Target, an HTH araC/xylS-type domain-containing protein from Chitinophagaceae: MTNHNHYTLYVLQAVELVKQQIETDPFKHRMCKELLELITPVNRKILEKAFKELYGYRIKAYQVKQRLAFSKNYLQEGMPVKRVAAKCYYRSQSAYCTAFKKEFGLTPTEWIRIIIQRTPPMLN

Starting design, a 65-residue minibinder: QDAEEKFKRQLNEFYKKYKHKSREEKEKALNEFFERLRESGEPSSEMISEFARFAVSFLQSERQQ

The predicted pose of the binder on its target:
Amino acid sequence: MTNHNHYTLYVLQAVELVKQQIETDPFKHRMCKELLELITPVNRKILEKAFKELYGYRIKAYQVKQRLAFSKNYLQEGMPVKRVAAKCYYRSQSAYCTAFKKEFGLTPTEWIRIIIQRTPPMLN
Amino acid sequence: QDAEEKFKRQLNEFYKKYKHKSREEKEKALNEFFERLRESGEPSSEMISEFARFAVSFLQSERQQ
């Protein structure tokens, strides 16, 4: 049985604060470790277990997910894909494109082309 | 659905009752609410996460004074 519905309120608050910080600025801390050490003294093993039970992700995976989602804004602004990859802390454009496709079902280039083809305030 | 609506109503009633209390009173009341929630029927992960979000916001609003 992996469910632990008996977490203290203190642990739940810490986990929610971590989630909110990642959602507010997923690029602020390159290392997940830095974020956790600044927010709470709660043991990381406890945080990871509670975070996964409540939100379905390991904390680092959620950070990556939020970075990929926010990266769409940079793509829409016309930032070159290579620079967006670097901003998301990927070692290469290829690594970023692979992660982006895994998350959204299409590459950044494909996604950009869809956005460019849409006419502003036109509805179907 | 009825359980979720009841839970949200209980949170709203909690907010109205305790919004002007001291931080210590708010924390004590939050802990009591959470214990009752856990004991009443094993809340879903979704209800627990909603409560956590409420608790963070509720305590932060006092600190903005």
């Amino acid at each position: 049985m992996t469910n632990h519905n008996h977490y203290t309120l203190y642990v739940l608050q810490a986990v929610e604060l971590v989630k909110q910080q990642i959602e507010t600025d997923p690029f602020k801390h390159r290392m997940c470790k830095e974020l956790l050490e600044l927010i709470t003294p709660v043991n990381r093993k406890i945080l990871e277990k509670a975070f996964k039970e409540l939100y379905g992700y390991r904390i680092k995976a959620y950070q990556v997910k939020q970075r990929l989602a926010f990266s769409k804004n940079y793509l829409q602004e016309g930032m070159p894909v290579k620079r967006v990859a670097a901003k998301c802390y990927y070692r290469s454009q290829s690594a970023y494109c692979t992660a982006f496709k895994k998350e959204f079902g299409l590459t950044p280039t494909e996604w950009i082309r869809i956005i460019i083809q849409r006419t502003p305030p036109m509805l179907n | 659905q009825d359980a979720e609506e009841k839970f949200k109503r209980q949170l709203n009633e909690f907010y109205k009752k305790y919004k002007h209390k001291s931080r210590e009173e708010k924390e004590k009341a939050l802990n009591e609410f959470f214990e009752r929630l856990r004991e009443s029927g094993e809340p879903s992960s979704e209800m627990i996460s909603e409560f956590a979000r409420f608790a963070v916001s509720f305590l932060q609003s006092e600190r903005q004074q």

The site comprises a target loop (Asn5 to Thr8), the following helix (Leu9, Leu12, Gln13, Glu16, Leu17 and Gln20), and a second helical segment (Glu53, Leu54 and Tyr55). The binder faces it with helices 2 and 3. All structures and binding outcomes described here are computed, and none is measured. Each design is made from, and compared with, the best one so far, called the parent.

## Design 1

Following S45D and V56E, the complex is predicted to be less stable. In the parent's helix 3, Ser45 grazes target Glu53 and Leu54, while Val56 rests against target Gln13, Glu16 and Leu17. The variant cannot be placed reliably, but both new carboxylates would lie near target glutamates, making repulsion plausible.

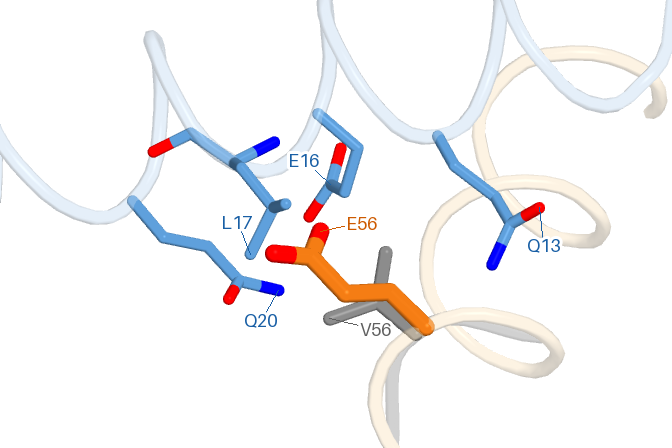
V56E, overlaid on the parent's pose, near target Gln13, Glu16 and Leu17, with the old side chain gray, the new one orange and target residues blue. Here and below, any dashes link polar atoms that lie close in one sampled model; the text goes by what most predictions agree on, which may be fewer bonds.

## Design 2

The N31L, E42F, S45R variant is predicted to bind less tightly than the parent. Binder Asn31 originally lies against target Leu9, while loop residue Glu42 brushes target Asn5 and Ser45 makes only light contact. No dependable binding mode emerges, so the contacts do not show which substitution is responsible.

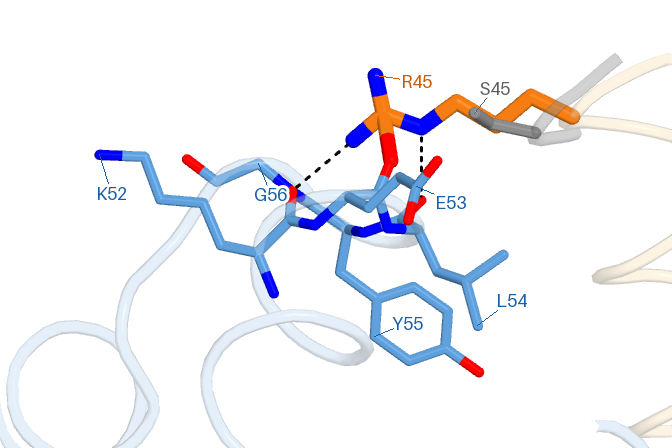
S45R beside target Glu53, Leu54 and Tyr55.

## Design 3

For F34M, R38V and R53Y, the predicted outcome is a loss of affinity. In the parent, Phe34 covers target Thr8, Leu9 and Leu12, Arg38 hydrogen-bonds to the target backbone from Asn5 to Tyr7, and Arg53 meets target Glu16. The new arrangement is uncertain, but a valine side chain cannot form those bonds, and tyrosine lacks a charge to complement the glutamate.

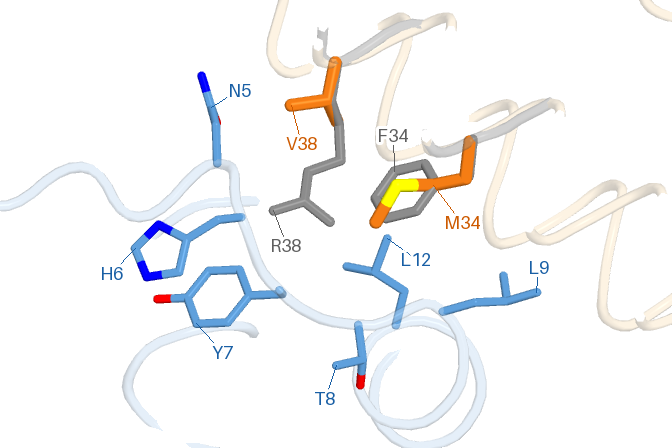
F34M and R38V, overlaid on the parent's pose, with target Asn5 to Leu9 and Leu12.

## Design 4

Next to the parent, the A52R, R53M variant is expected to bind worse. Binder Ala52 sits directly on target Leu12, beside the contact of Arg53 with target Glu16. Although the variant's placement is unresolved, arginine at 52 probably crowds a nonpolar surface, while methionine removes a complementary charge.

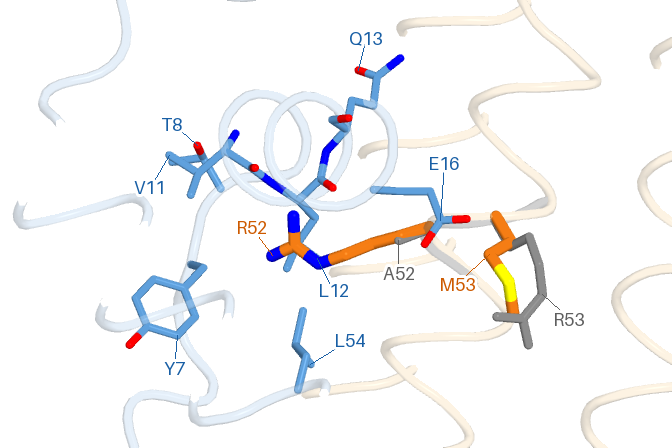
A52R and R53M, overlaid on the parent's pose, near target Leu12, Gln13 and Glu16.

## Design 5

R38K with F51E appears detrimental to predicted binding. The parent's Arg38 bonds to the target loop, and its Phe51 lies against target Leu9. The new contacts cannot be assigned. Lysine may reproduce arginine's bonds poorly, and burying glutamate against leucine is likely to be costly.

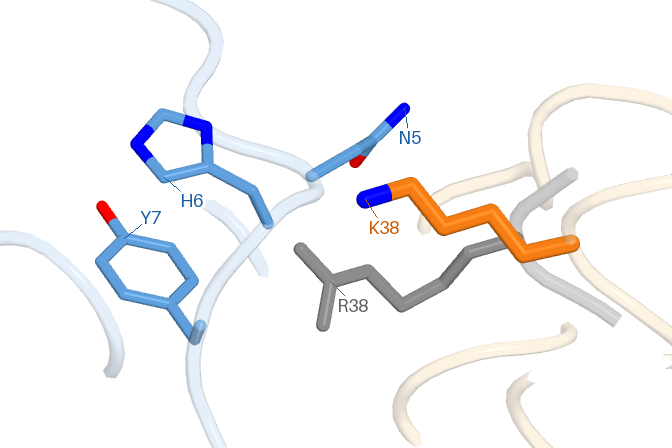
R38K, overlaid on the parent's pose, beside target Asn5, His6 and Tyr7.

## Design 6

Following L59V, the modelled complex is more stable. This helix 3 position only skims target Gln13 with either side chain. Binder Ala55 now meets that glutamine, while Asn31 eases off target Leu9 and Arg38 loses its bond to target His6. The smaller residue may let the helix settle differently, an indirect effect. L59V is carried forward.

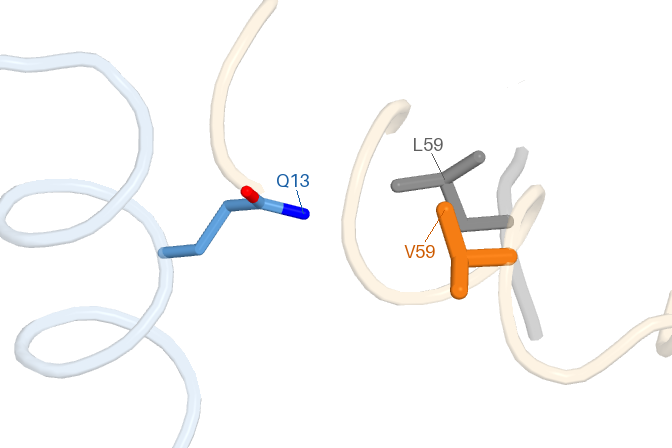
L59V beside target Gln13.

## Design 7

The A52L, R53Y, V56A variant is predicted to bind far less tightly than the parent. The original helix 3 residues together cover target Leu12, Gln13, Glu16 and Leu17, and their replacements give no trustworthy arrangement. Crowding at 52, lost charge at 53 and reduced nonpolar contact at 56 could each contribute.

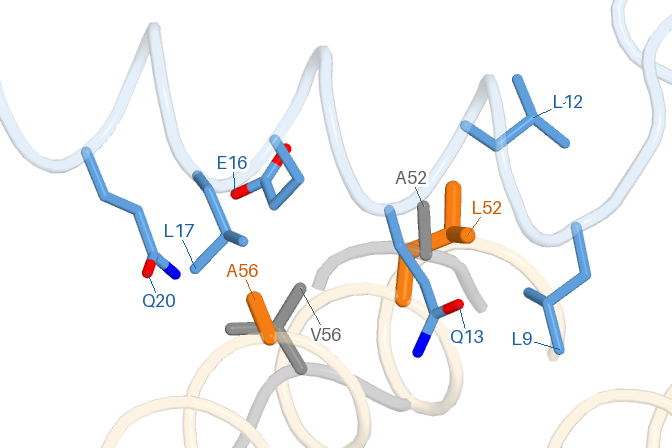
A52L and V56A facing target Leu12, Gln13, Glu16 and Leu17.

## Design 8

For R38Y, I48L and S49A, the predicted outcome is a gain of affinity. Binder Tyr38 lies against target His6, replacing arginine's backbone bonds. Leu48 retains contact with target Leu12 and adds target Leu54, which Ala49 also engages more fully than serine does. Elsewhere, binder Phe34 gains target Tyr7 and Thr8, and Ser45 bonds to the backbone of target Glu53. Improved nonpolar fit is a plausible shared cause, and all three substitutions are kept.

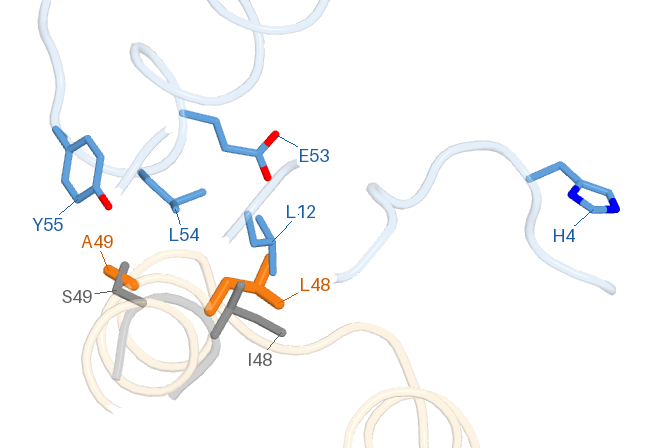
I48L and S49A near target Leu12, Leu54 and Tyr55.

## Design 9

Next to the parent, the N31G, F34V, R53Y variant is expected to bind far worse. The parent's Phe34 spans target Tyr7, Thr8, Leu9 and Leu12, whereas Asn31 hardly reaches Leu9. With no reliable new geometry, the causes are conjectural: valine may leave a gap, glycine may loosen helix 2, and tyrosine removes the charge facing target Glu16.

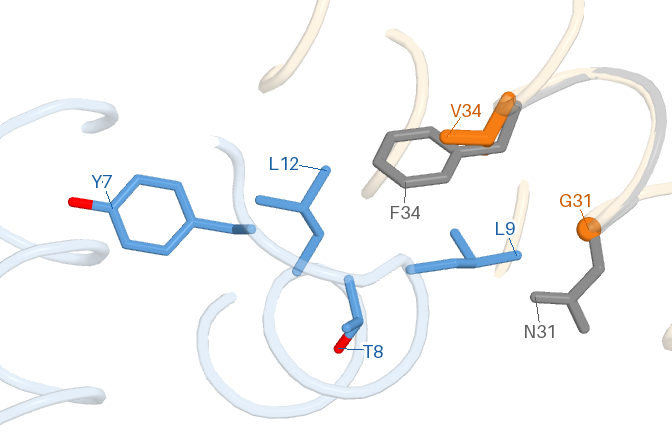
F34V and N31G, overlaid on the parent's pose, with target Tyr7, Thr8, Leu9 and Leu12.

## Design 10

A49R with R53M appears detrimental to predicted binding. Binder Arg49 keeps alanine's contact with target Leu54, bonds to its backbone and reaches target Tyr55. Met53 still touches target Glu16, but without a positive charge, and Ser45 loses its hydrogen bond. These losses may outweigh the added contacts.

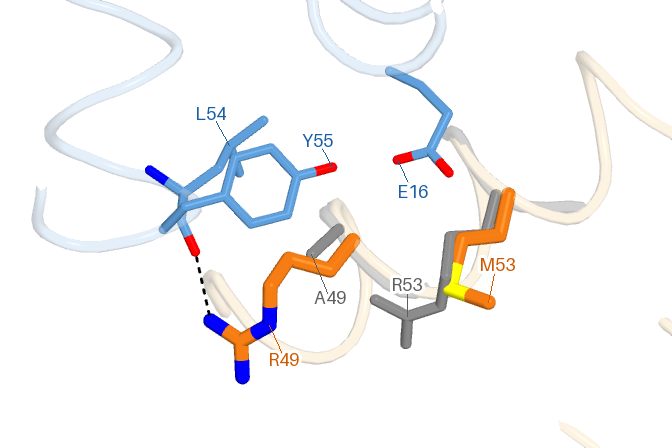
A49R and R53M with target Glu16, Leu54 and Tyr55.

## Design 11

Following L30F, F34N and V59K, the modelled complex is less stable. Binder Phe30 gains contact with target Leu9, and Phe51 with target Leu12, while Lys59 remains peripheral. Asn34 exchanges broad aromatic contact for a backbone bond to target Tyr7, and the Ser45 bond disappears. A small polar residue probably covers the target leucines poorly, although its effect is not isolated.

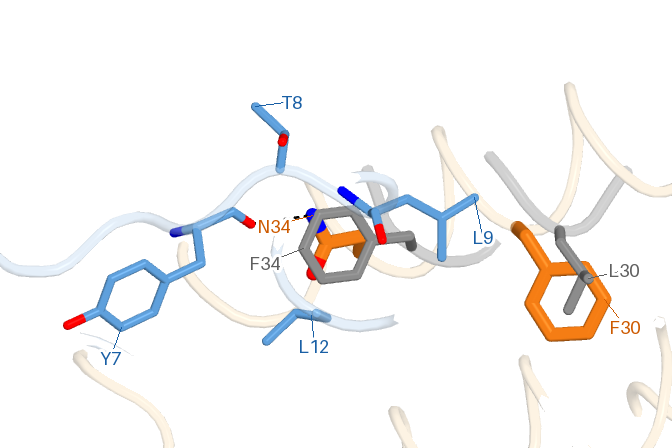
F34N and L30F near target Tyr7, Thr8, Leu9 and Leu12.

## Design 12

The L30Y, R53E variant is predicted to bind far less tightly than the parent. Binder Leu30 originally just reaches target Leu9, and Arg53 lies against target Glu16. The variant's orientation is uncertain. Charge reversal beside the glutamate suggests repulsion, though the bulkier tyrosine may also interfere.

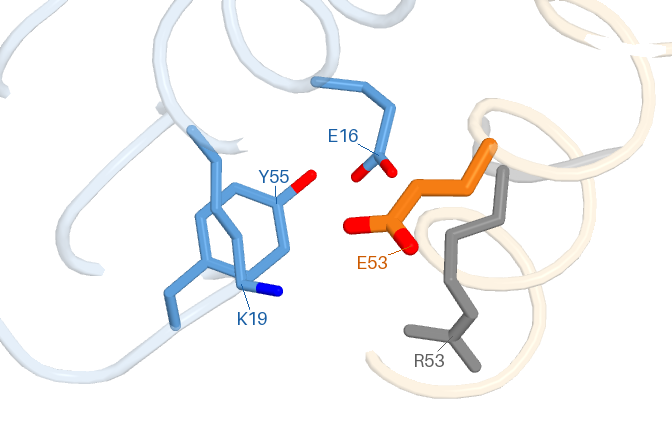
R53E, overlaid on the parent's pose, near target Glu16, Lys19 and Tyr55.

## Design 13

For N31D and R53K, the predicted outcome is essentially unchanged affinity. Binder position 31 stays at the fringe of target Leu9, and Lys53 takes over arginine's contact with target Glu16. Either positive side chain seems to serve here. The parent is retained.

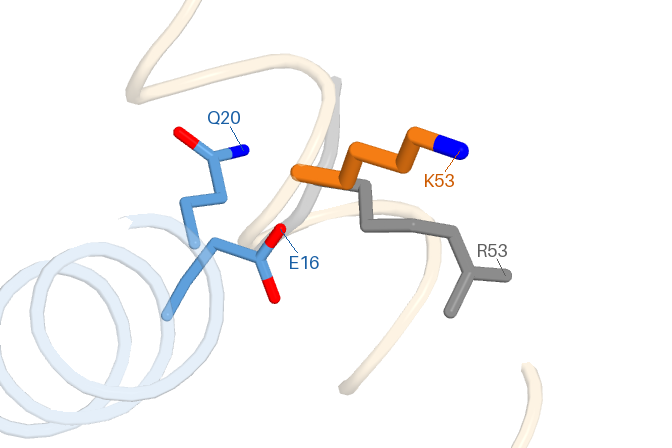
R53K beside target Glu16 and Gln20.

## Design 14

Next to the parent, the P43A variant is expected to bind worse. Neither residue makes lasting target contact from this loop before helix 3. Binder Ala49 gains target Tyr55, while Leu48 loses target Leu54. Proline's rigidity may help position the helix, but the contacts offer no direct explanation.

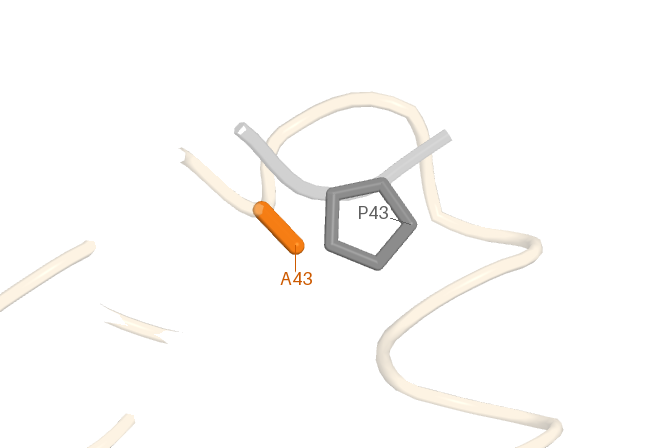
P43A, with no target residue near enough to be drawn.

## Design 15

S45N appears inconsequential for predicted binding. Binder Asn45 preserves serine's backbone bond to target Glu53 and also rests against that residue, while Leu48 loses target Leu54. The gain and loss may offset each other, and the parent stands.

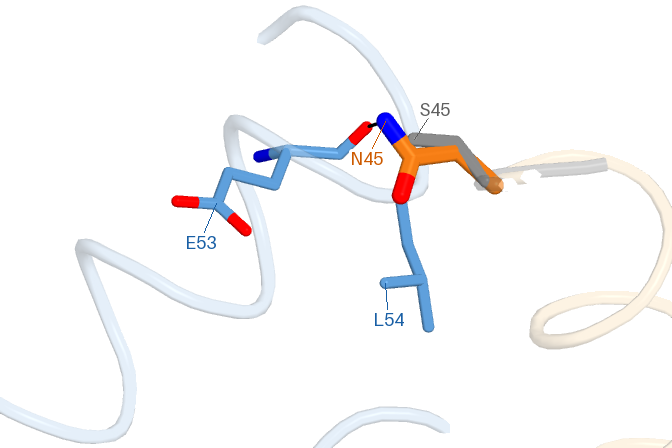
S45N beside target Glu53 and Leu54.

## Design 16

Following F34L and R53K, the complex is predicted to be more stable. Binder Leu34 gives up target Tyr7 but keeps Thr8, Leu9 and Leu12, and Lys53 stays on target Glu16. Binder Tyr38 now bonds to the backbone of target Tyr7, Leu30 engages target Leu9, and Ala49 reaches target Tyr55. Leucine may leave its neighbors room to approach. The neutral outcome of design 13 points toward F34L as the cause, though it is not tested alone. Both substitutions are carried forward.

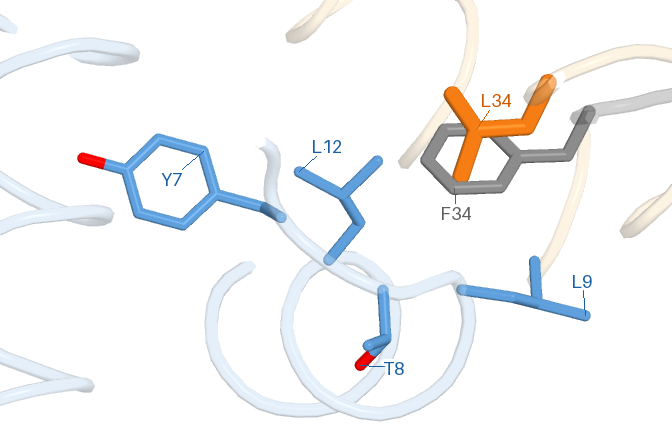
F34L with target Tyr7, Thr8, Leu9 and Leu12.

## Design 17

The L34W, A49L variant is predicted to bind far less tightly than the parent. Binder Trp34 retains target Leu9 and Leu12 and bonds to the Tyr7 backbone, but loses Thr8. Leu49 keeps target Tyr55 and loses Leu54. Although binder Ala52 gains target Glu16, the Leu30 contact and the Tyr38 and Ser45 hydrogen bonds disappear. The larger side chains probably displace their neighbors.

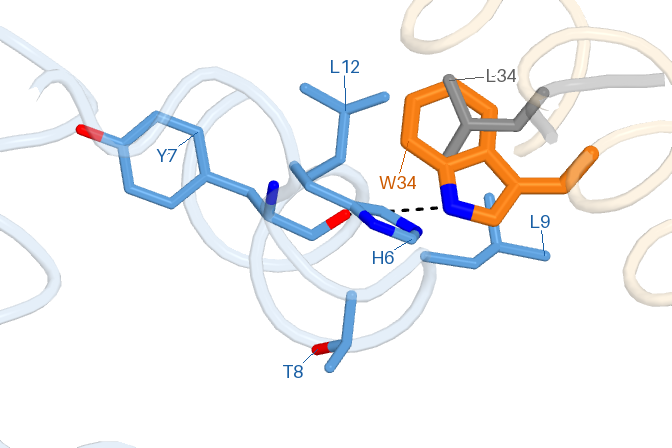
L34W with target His6 to Leu9 and Leu12.

## Design 18

For S45F, the predicted outcome is no appreciable change in affinity. Binder Phe45 trades serine's hydrogen bond for contact with target Glu53 and Leu54, while Glu42 gains a bond to target His6. These interactions seem to compensate, and the substitution is not kept.

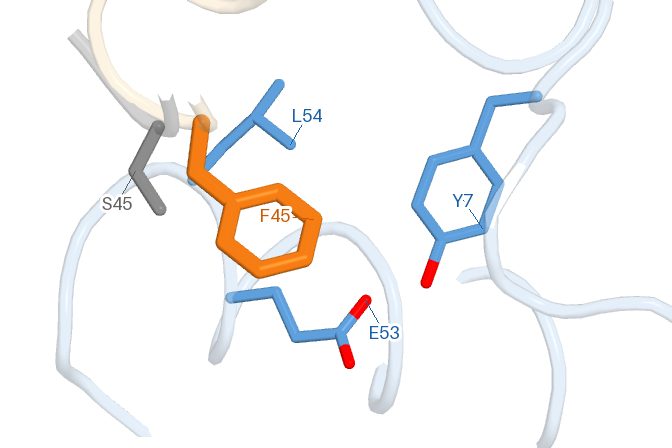
S45F near target Tyr7, Glu53 and Leu54.

## Final design and site preferences

Design 16 is the best overall, with a confidently modelled interface and far better predicted binding than the starting design. It carries F34L, R38Y, I48L, S49A, R53K and L59V.

Final sequence: QDAEEKFKRQLNEFYKKYKHKSREEKEKALNEFLERLYESGEPSSEMLAEFAKFAVSFVQSERQQ

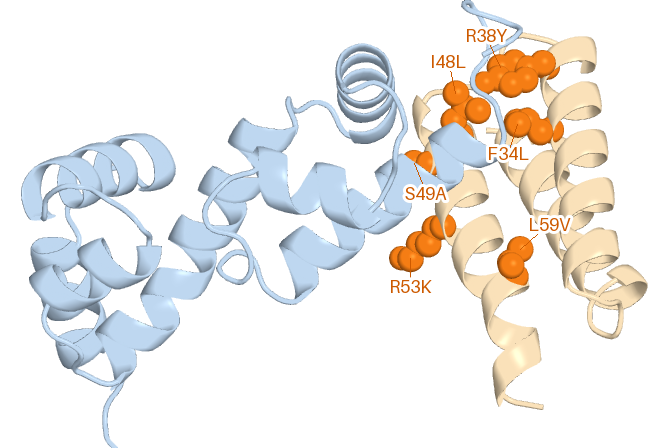
The final complex, with the target pale blue, the binder pale orange and side chains that differ from the start as orange spheres.

The predictions favor closely fitted nonpolar side chains over the target's leucines. Binder Leu30, Leu34, Phe51 and Ala52 cover target Leu9 and Leu12, while Leu48 and Ala49 cover the target's Leu54 and Tyr55 patch. Binder Ala55 and Val56 meet target Gln13, with Val56 extending to Glu16 and Leu17, and valine is preferred to leucine at nearby position 59.

Around this core, the favored binder has tyrosine at 38 against the target loop, lysine or arginine at 53 opposite target Glu16, and proline at 43. Position 45 accepts serine, asparagine or phenylalanine.

The predictions disfavor acidic residues at binder positions 51, 53 and 56, loss of the positive charge at 53, bulky residues at 49 and 52, and a small, polar or oversized residue at 34. These cautions come from combined substitutions, so each is tentative. An added contact or hydrogen bond does not by itself improve predicted binding, particularly when neighboring interactions are lost.